# Mutating a minibinder against thioredoxin

The target is bacterial thioredoxin.

Target sequence: MAIDATAETFDKDVQGSMTIVDFWAPWCGPCKMMEPAMQNLEKQYGDKIKFVRMNVDGNQEIAQRYKVMSVPSLVLFKDGQAKEKVTGYYPEAKLAHYFERKITE

Starting binder: QYVYFSEKELLKLIPKLSKEDIENIFGSIRNDEGIYLEINGKYYYYEFDEDEKTGEPKIKGLDDFEEISEDTFDERVDDIEKKYSGDIEYVNLR

Structure prediction before any mutation:
Amino acid sequence: MAIDATAETFDKDVQGSMTIVDFWAPWCGPCKMMEPAMQNLEKQYGDKIKFVRMNVDGNQEIAQRYKVMSVPSLVLFKDGQAKEKVTGYYPEAKLAHYFERKITE
Amino acid sequence: QYVYFSEKELLKLIPKLSKEDIENIFGSIRNDEGIYLEINGKYYYYEFDEDEKTGEPKIKGLDDFEEISEDTFDERVDDIEKKYSGDIEYVNLR
């Protein structure tokens, strides 16, 4: 089950060996289209990757801190430090391939 | 530099966007020179004039944008992401 981060909990929520943060917004159609894929990927990889969601509506400071310029965007954290960003909509298979690469590094 | 767009910010920037347009934005990105948008499988660019680079935008609606090709949009957005992502490595899955 993905964690719905708030501005107050974000820094704590991203702690862990590997965390994916899904930056999204309620008005974002592509975010909604990607949601089923992200739910499936959490079921597949949740033991190895912590899944966090950050609603950027009203939390622009968090998005700006991590150079998120559009939604959806995924930011990969390792040991609480932001390392990589994937911008835009992608089908489940491409996201799964990306996660497999990160898990096996 | 670059700007994240909330619904409120998008409507401030482009006042005549419909709710349907906002819900179908698949990508948006901005640099100092302009704004790139992807809406409903179409790709758009708006170039700021000198006043807009330091002041309020003059955009009224999507009709003020130039339609561009997917290849042009992808290339320019990729360049912006690479330039402005700082210490975070931009990864292109395209």
């Amino acid at each position: 089950m993905a964690i719905d981060a708030t501005a107050e909990t974000f820094d704590k929520d991203v702690q862990g060996s590997m965390t994916i943060v899904d930056f999204w917004a309620p008005w974002c159609g592509p975010c909604k289209m990607m949601e089923p894929a992200m739910q499936n990927l959490e079921k597949q990889y949740g033991d190895k990757i912590k899944f966090v969601r950050m609603n950027v509506d009203g939390n622009q400071e968090i998005a700006q801190r991590y150079k998120v310029m559009s939604v959806p965007s995924l930011v990969l954290f390792k040991d609480g430090q932001a390392k990589e960003k994937v911008t835009g909509y992608y089908p489940e298979a491409k996201l799964a391939h990306y996660f497999e690469r990160k898990i096996t590094e | 530099q670059y700007v994240y767009f909330s619904e409120k910010e998008l409507l401030k920037l482009i006042p005549k966007l419909s709710k349907e347009d906002i819900e179908n934005i698949f990508g948006s990105i901005r640099n100092d020179e302009g704004i790139y948008l992807e809406i409903n499988g179409k790709y758009y660019y708006y170039e700021f004039d000198e006043d807009e680079k330091t002041g309020e935008p003059k955009i009224k609606g999507l009709d003020d944008f130039e339609e561009i090709s997917e290849d042009t949009f992808d290339e320019r957005v990729d360049d912006i992401e690479k330039k402005y992502s700082g210490d975070i490595e931009y990864v292109n899955l395209r």

Every structure and binding outcome here comes from computational prediction, not measurement.

## The C-terminal loop and outlying positions

Q: What happens on mutating the binder's tyrosine 84 to methionine and valine 91 to isoleucine?

A: A far weaker binder is expected, so the starting design remains the parent. Tyr84, in helix 4, only grazes the target, while loop residue Val91 rests against target Glu84, Val86 and Tyr98 and pairs backbones with Lys85. The mutant cannot be placed reliably, and neither mutation can be blamed alone.

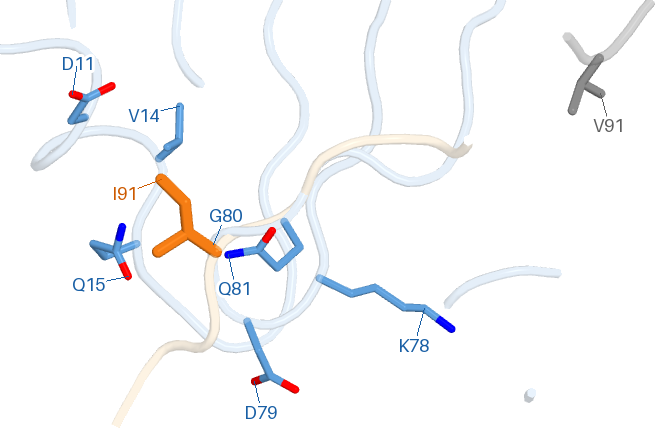
Valine 91 (gray) to isoleucine (orange), overlaid on the parent's pose, with target residues including Val14 and Lys78 (blue). In every panel, a dashed line is a polar contact in that particular model; only those that persist from model to model count as bonds in the text.

Q: What about lysine 58 to asparagine?

A: Predicted binding is about the same, and the parent stays. Neither side chain at this loop position keeps contact with the target.

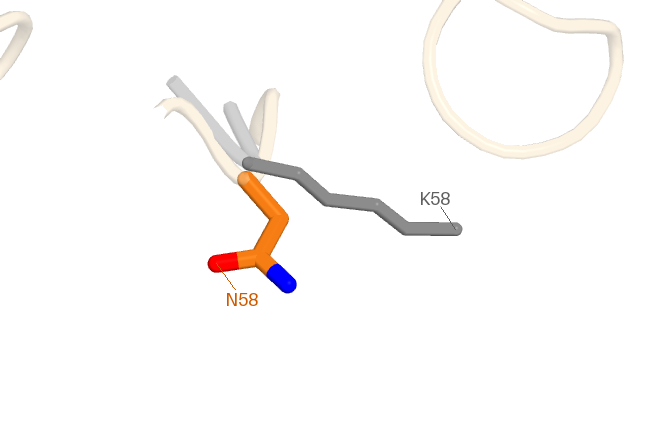
Lysine 58 to asparagine, with no target residue nearby.

Q: How does leucine 93 to alanine fare?

A: This mutant is expected to be a weaker binder and is dropped. Leucine lies against target Val86, Tyr90 and Tyr98, with backbone hydrogen bonds to Tyr90 and Lys94. Alanine keeps only the Tyr90 packing, probably because a methyl group cannot span this hydrophobic patch.

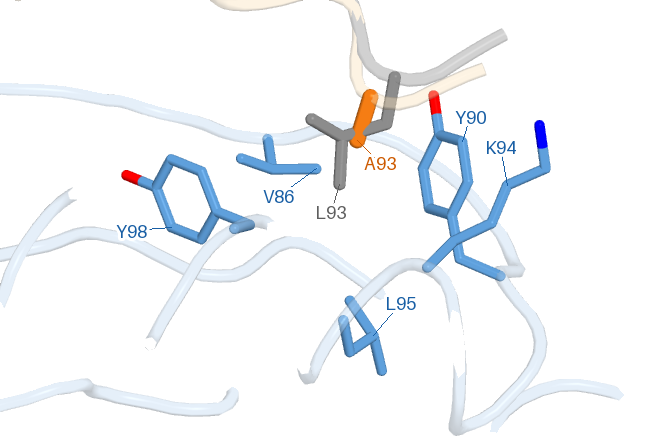
Leucine 93 to alanine, beside target Val86, Tyr90 and Tyr98.

## The first strand

Q: What follows from glycine 27 to isoleucine with serine 28 to lysine?

A: The result is expected to be a stronger binder and becomes the parent. Gly27 has no lasting contact, and Ser28 only brushes target Met69 and Ser70. In a shifted pose, Ile27 meets target Gly88, while Lys28 lies against target Trp27 and forms a backbone hydrogen bond with Ser70. Binder Tyr2 loses its packing against target Met69. The larger side chains plausibly bury more nonpolar surface, though their separate contributions are unknown.

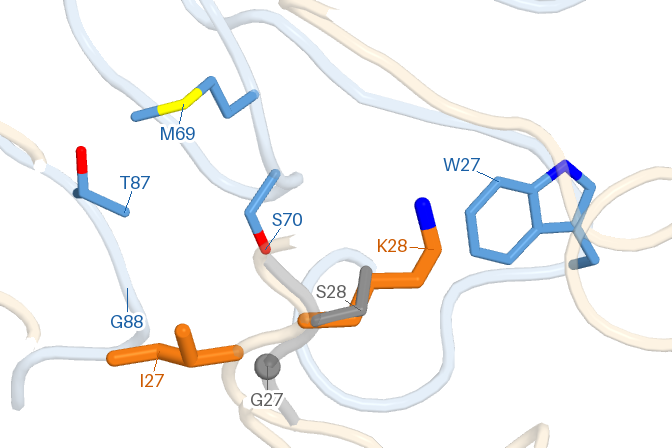
Glycine 27 to isoleucine and serine 28 to lysine, near target Trp27, Ser70 and Gly88.

Q: And lysine 28 to methionine with isoleucine 88 to glutamate?

A: A comparable binder is expected, and neither mutation is kept. Met28 retains the bond to target Ser70 but leaves Trp27. In the C-terminal loop, Glu88 gives up isoleucine's packing against target Tyr66, Ala82, Glu84 and Lys85. A shift in pose may compensate: binder Leu10 and Ile22 reach target Trp27, and binder Glu9 hydrogen-bonds to target Gln60.

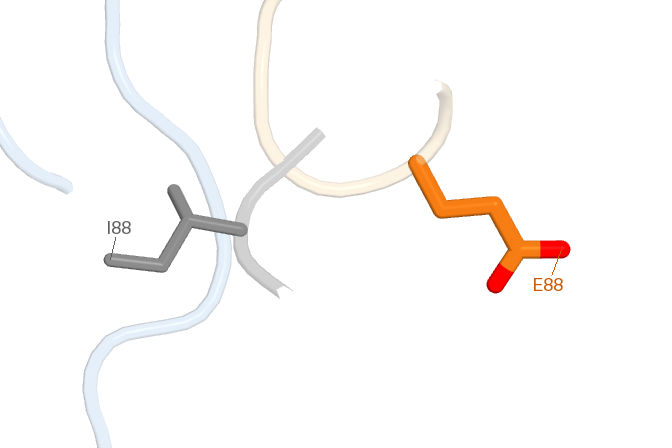
Isoleucine 88 to glutamate, with the parent overlaid on the new pose and no target residue nearby.

## The chain ends and second helix

Q: What comes of glutamate 89 to proline plus asparagine 92 to aspartate?

A: The pair is expected to give a much weaker binder and is discarded. Glu89 makes backbone hydrogen bonds with target Lys83 and Lys85, whereas Asn92 skims target Tyr90. No dependable pose emerges. Proline lacks an amide hydrogen and could break that backbone pairing, but it is not tested alone.

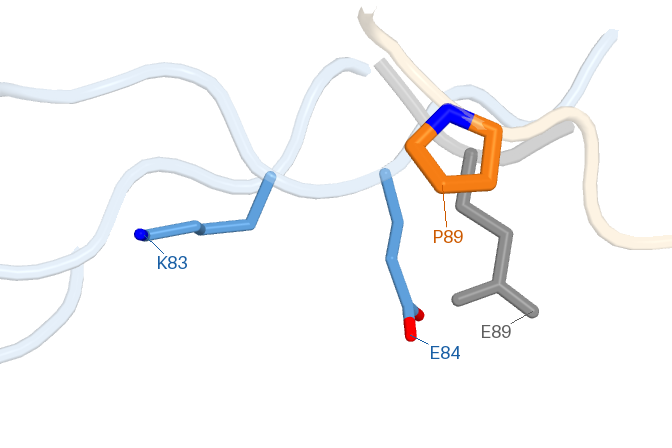
Glutamate 89 to proline, beside target Lys83 and Glu84.

Q: How about glutamate 23 to phenylalanine with leucine 93 to methionine?

A: Predicted binding falls sharply, so the parent stands. Glu23, in helix 2, bonds backbone to backbone with target Gly29, and Leu93 covers the patch around target Val86. The mutant's placement is uncertain, and either site could be responsible.

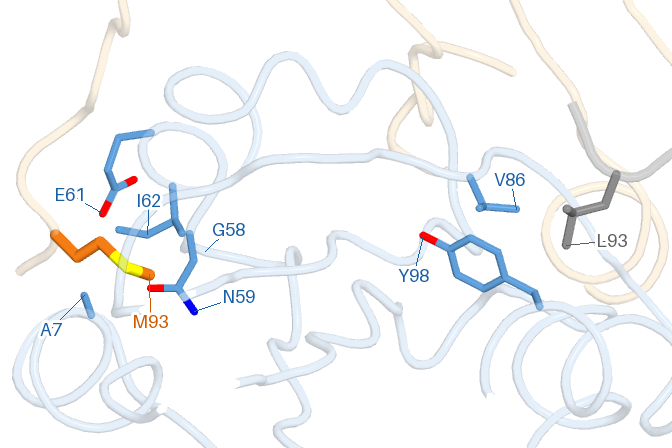
Leucine 93 to methionine, overlaid on the parent's pose, with target residues including Val86 and Tyr98.

Q: What do serine 85 to tryptophan and arginine 94 to leucine do?

A: They are expected to make a far weaker binder and are left behind. Ser85 hydrogen-bonds to target Lys85, and Arg94 leans on target Tyr90. Replacing a small hydroxyl-bearing side chain with a bulky ring may cost that bond, but without a trustworthy pose or single mutants the cause stays open.

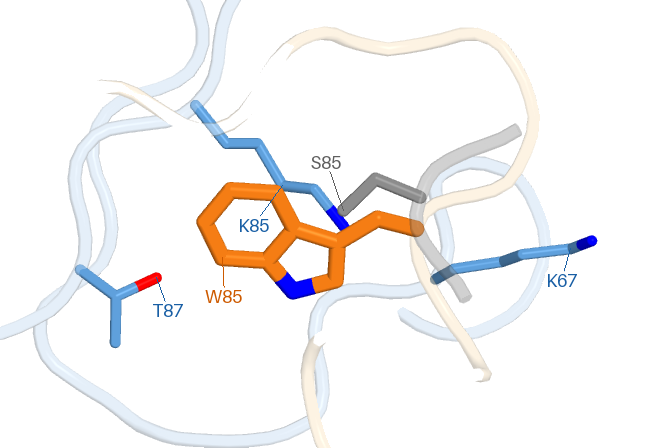
Serine 85 to tryptophan, near target Lys67, Lys85 and Thr87.

Q: What is the effect of tyrosine 2 to phenylalanine?

A: A much weaker binder is expected, so tyrosine stays. This N-terminal loop residue only grazes target Met69, and phenylalanine, lacking the hydroxyl, holds no contact. The contacts do not explain so large a loss.

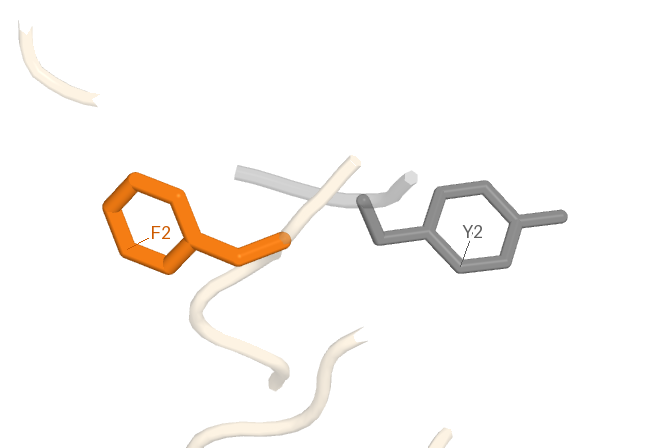
Tyrosine 2 to phenylalanine, with the parent overlaid on the new pose and no target residue nearby.

Q: And leucine 93 to tyrosine?

A: The mutant is expected to be a far weaker binder and is set aside. Leucine nestles against target Val86, Tyr90 and Tyr98, while tyrosine yields no reliable pose. Together with the alanine result, this suggests a site suited to a medium-sized aliphatic side chain.

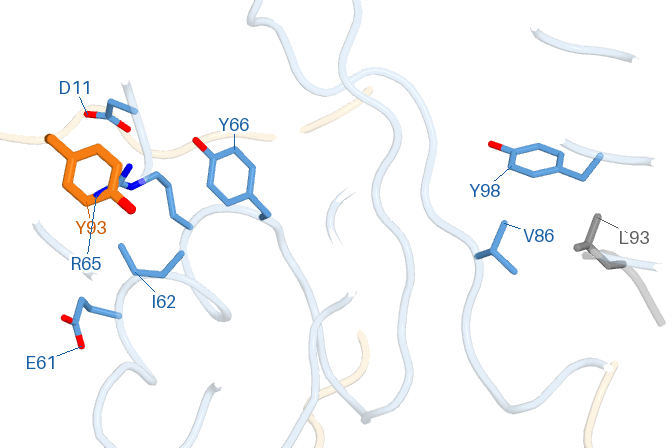
Leucine 93 to tyrosine, overlaid on the parent's pose, with target residues including Val86 and Tyr98.

## Helices 3 and 4 and the N-terminal loop

Q: How does glutamate 81 to leucine turn out?

A: It is expected to give a stronger binder, which becomes the parent. Glu81, in helix 4, touches target Met69 and Thr87, hydrogen-bonds to Thr87 and forms a salt bridge with Lys85. Leucine keeps only the Thr87 packing. The pose shifts, binder Tyr2 regains target Met69, and binder Tyr4 hydrogen-bonds to target Asp57 and the Val68 backbone. The gain may reflect these contacts, or avoiding the cost of stripping water from a charge.

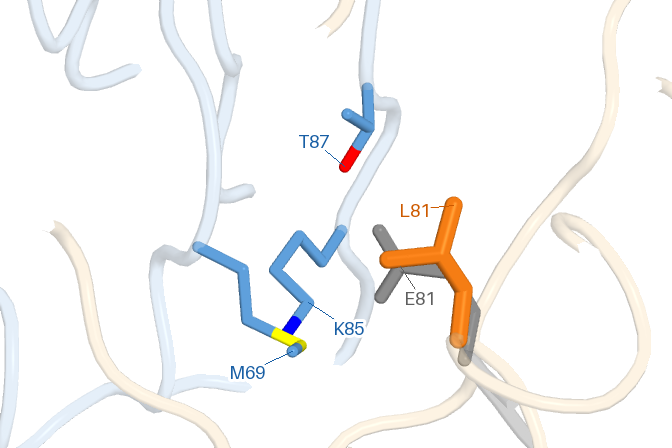
Glutamate 81 to leucine, beside target Met69, Lys85 and Thr87.

Q: What about phenylalanine 5 to leucine with aspartate 51 to lysine?

A: A stronger binder is expected, and both mutations are carried forward. In the loop, Leu5 brushes target Trp27 and Met69, where phenylalanine has no lasting contact. Position 51, in helix 3, engages the target in neither form, and binder Tyr4 loses its backbone bond to target Val68. These changes leave the gain unexplained.

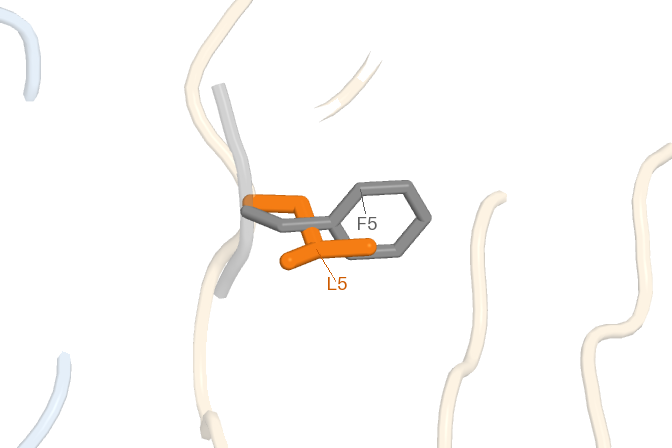
Phenylalanine 5 to leucine, with no target residue close enough to show.

Q: What follows from threonine 54 to asparagine?

A: Expected binding hardly moves, and the parent is retained. Neither residue at this helix 3 position engages the target.

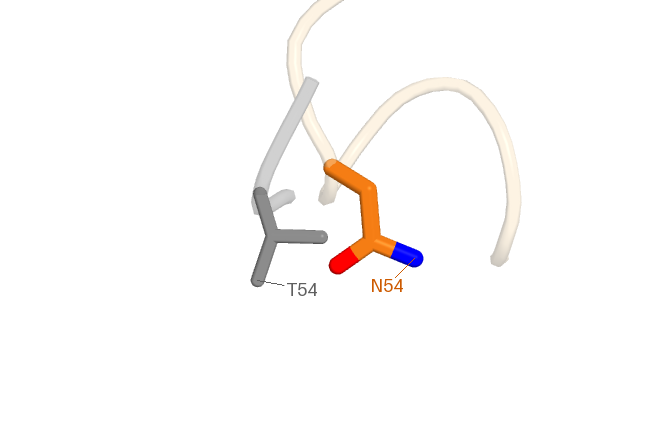
Threonine 54 to asparagine, with no target residue nearby.

Q: And from aspartate 78 to lysine?

A: This is expected to be a far weaker binder, so aspartate stays. Asp78 has no persistent target contact, yet the mutant cannot be placed with confidence. Contacts offer no explanation, though reversing a charge on helix 4 might disturb the binder itself.

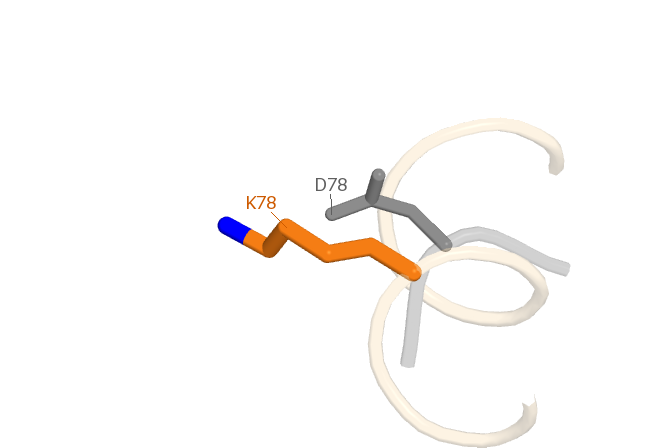
Aspartate 78 to lysine, with no target residue nearby.

Q: How do tyrosine 4 to lysine and phenylalanine 26 to tyrosine fare?

A: A much weaker binder is expected, and both are dropped. Tyr4 hydrogen-bonds to target Trp27 and sits among Trp27, Val56, Gln60 and Val71. Phe26, in strand 1, covers target Pro30, Met33 and Tyr89. The mutant has no convincing pose. Either the added charge or the added hydroxyl could suit these largely nonpolar surfaces poorly.

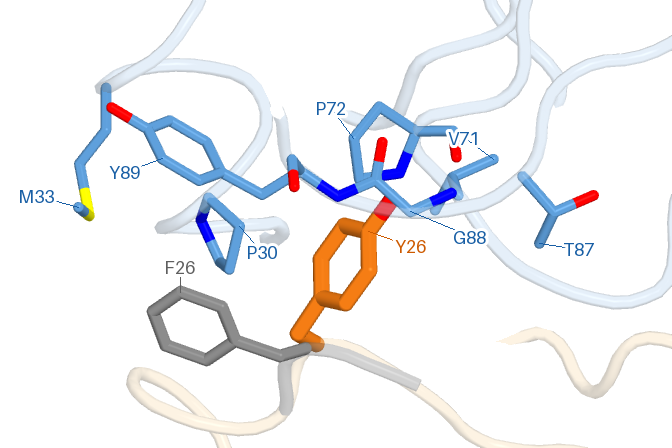
Phenylalanine 26 to tyrosine, overlaid on the parent's pose, near target Pro30, Met33 and Tyr89.

Q: What happens with leucine 5 to tyrosine and leucine 81 to glutamine?

A: The mutant is expected to be a far weaker binder, and the parent stays. Where Leu5 makes only glancing contact, Tyr5 presses against target Trp27, Val56, Gln60 and Ala63 and hydrogen-bonds with Trp27 and Val68. Gln81 trades leucine's packing for hydrogen bonds to target Lys85 and Thr87. Binder Ile27 gains target Gly88, while binder Glu7 loses target Trp27. Burying polar groups may cost more than the new bonds repay, but the contacts alone do not explain the drop.

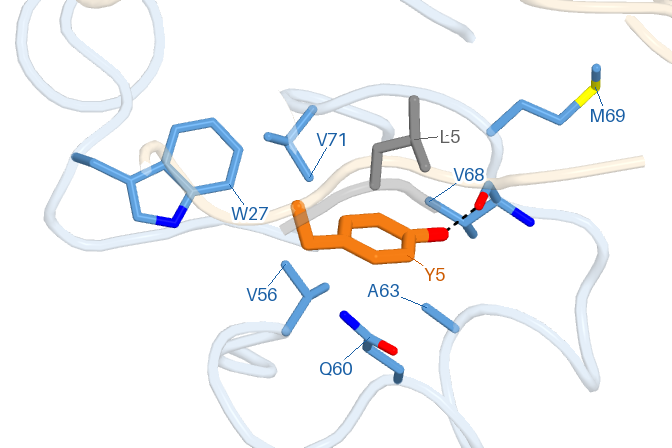
Leucine 5 to tyrosine, near target Trp27, Val56, Gln60 and Val68.

## The whole interface

The best design carries phenylalanine 5 to leucine, glycine 27 to isoleucine, serine 28 to lysine, aspartate 51 to lysine and glutamate 81 to leucine. It is expected to be a far stronger binder than the starting design.

Final binder: QYVYLSEKELLKLIPKLSKEDIENIFIKIRNDEGIYLEINGKYYYYEFDEKEKTGEPKIKGLDDFEEISEDTFDERVDDILKKYSGDIEYVNLR

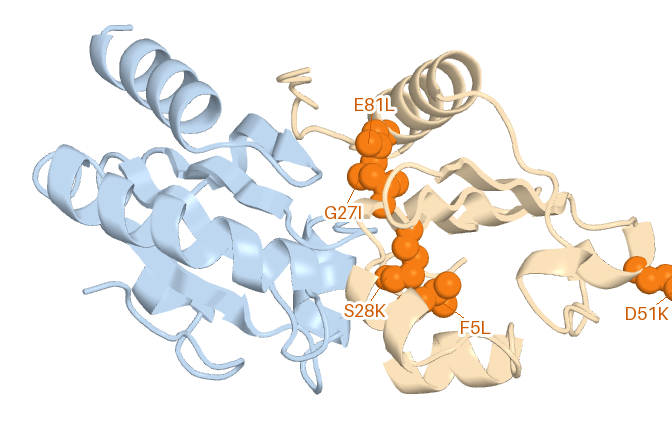
The final complex, with the target pale blue, the binder pale orange and the mutated side chains as orange spheres.

## What thioredoxin wants from a binder

The predictions favor nonpolar packing supported by backbone hydrogen bonds. Aromatic binder residues Tyr4 and Phe26 cover the surfaces around target Trp27 and Pro30. Binder Ile27 and Lys28 are favored as a pair over smaller residues, and leucine is preferred to glutamate at binder position 81, against target Thr87. In the C-terminal loop, Glu89 and Val91 pair with the target backbone around Lys85, while Leu93 fits against target Val86, Tyr90 and Tyr98.

In the binder, the predictions argue against alanine or tyrosine at 93, phenylalanine at 2 and lysine at 78. Paired mutations more tentatively discourage proline at 89 and added polarity at 4, 5, 26 or 81.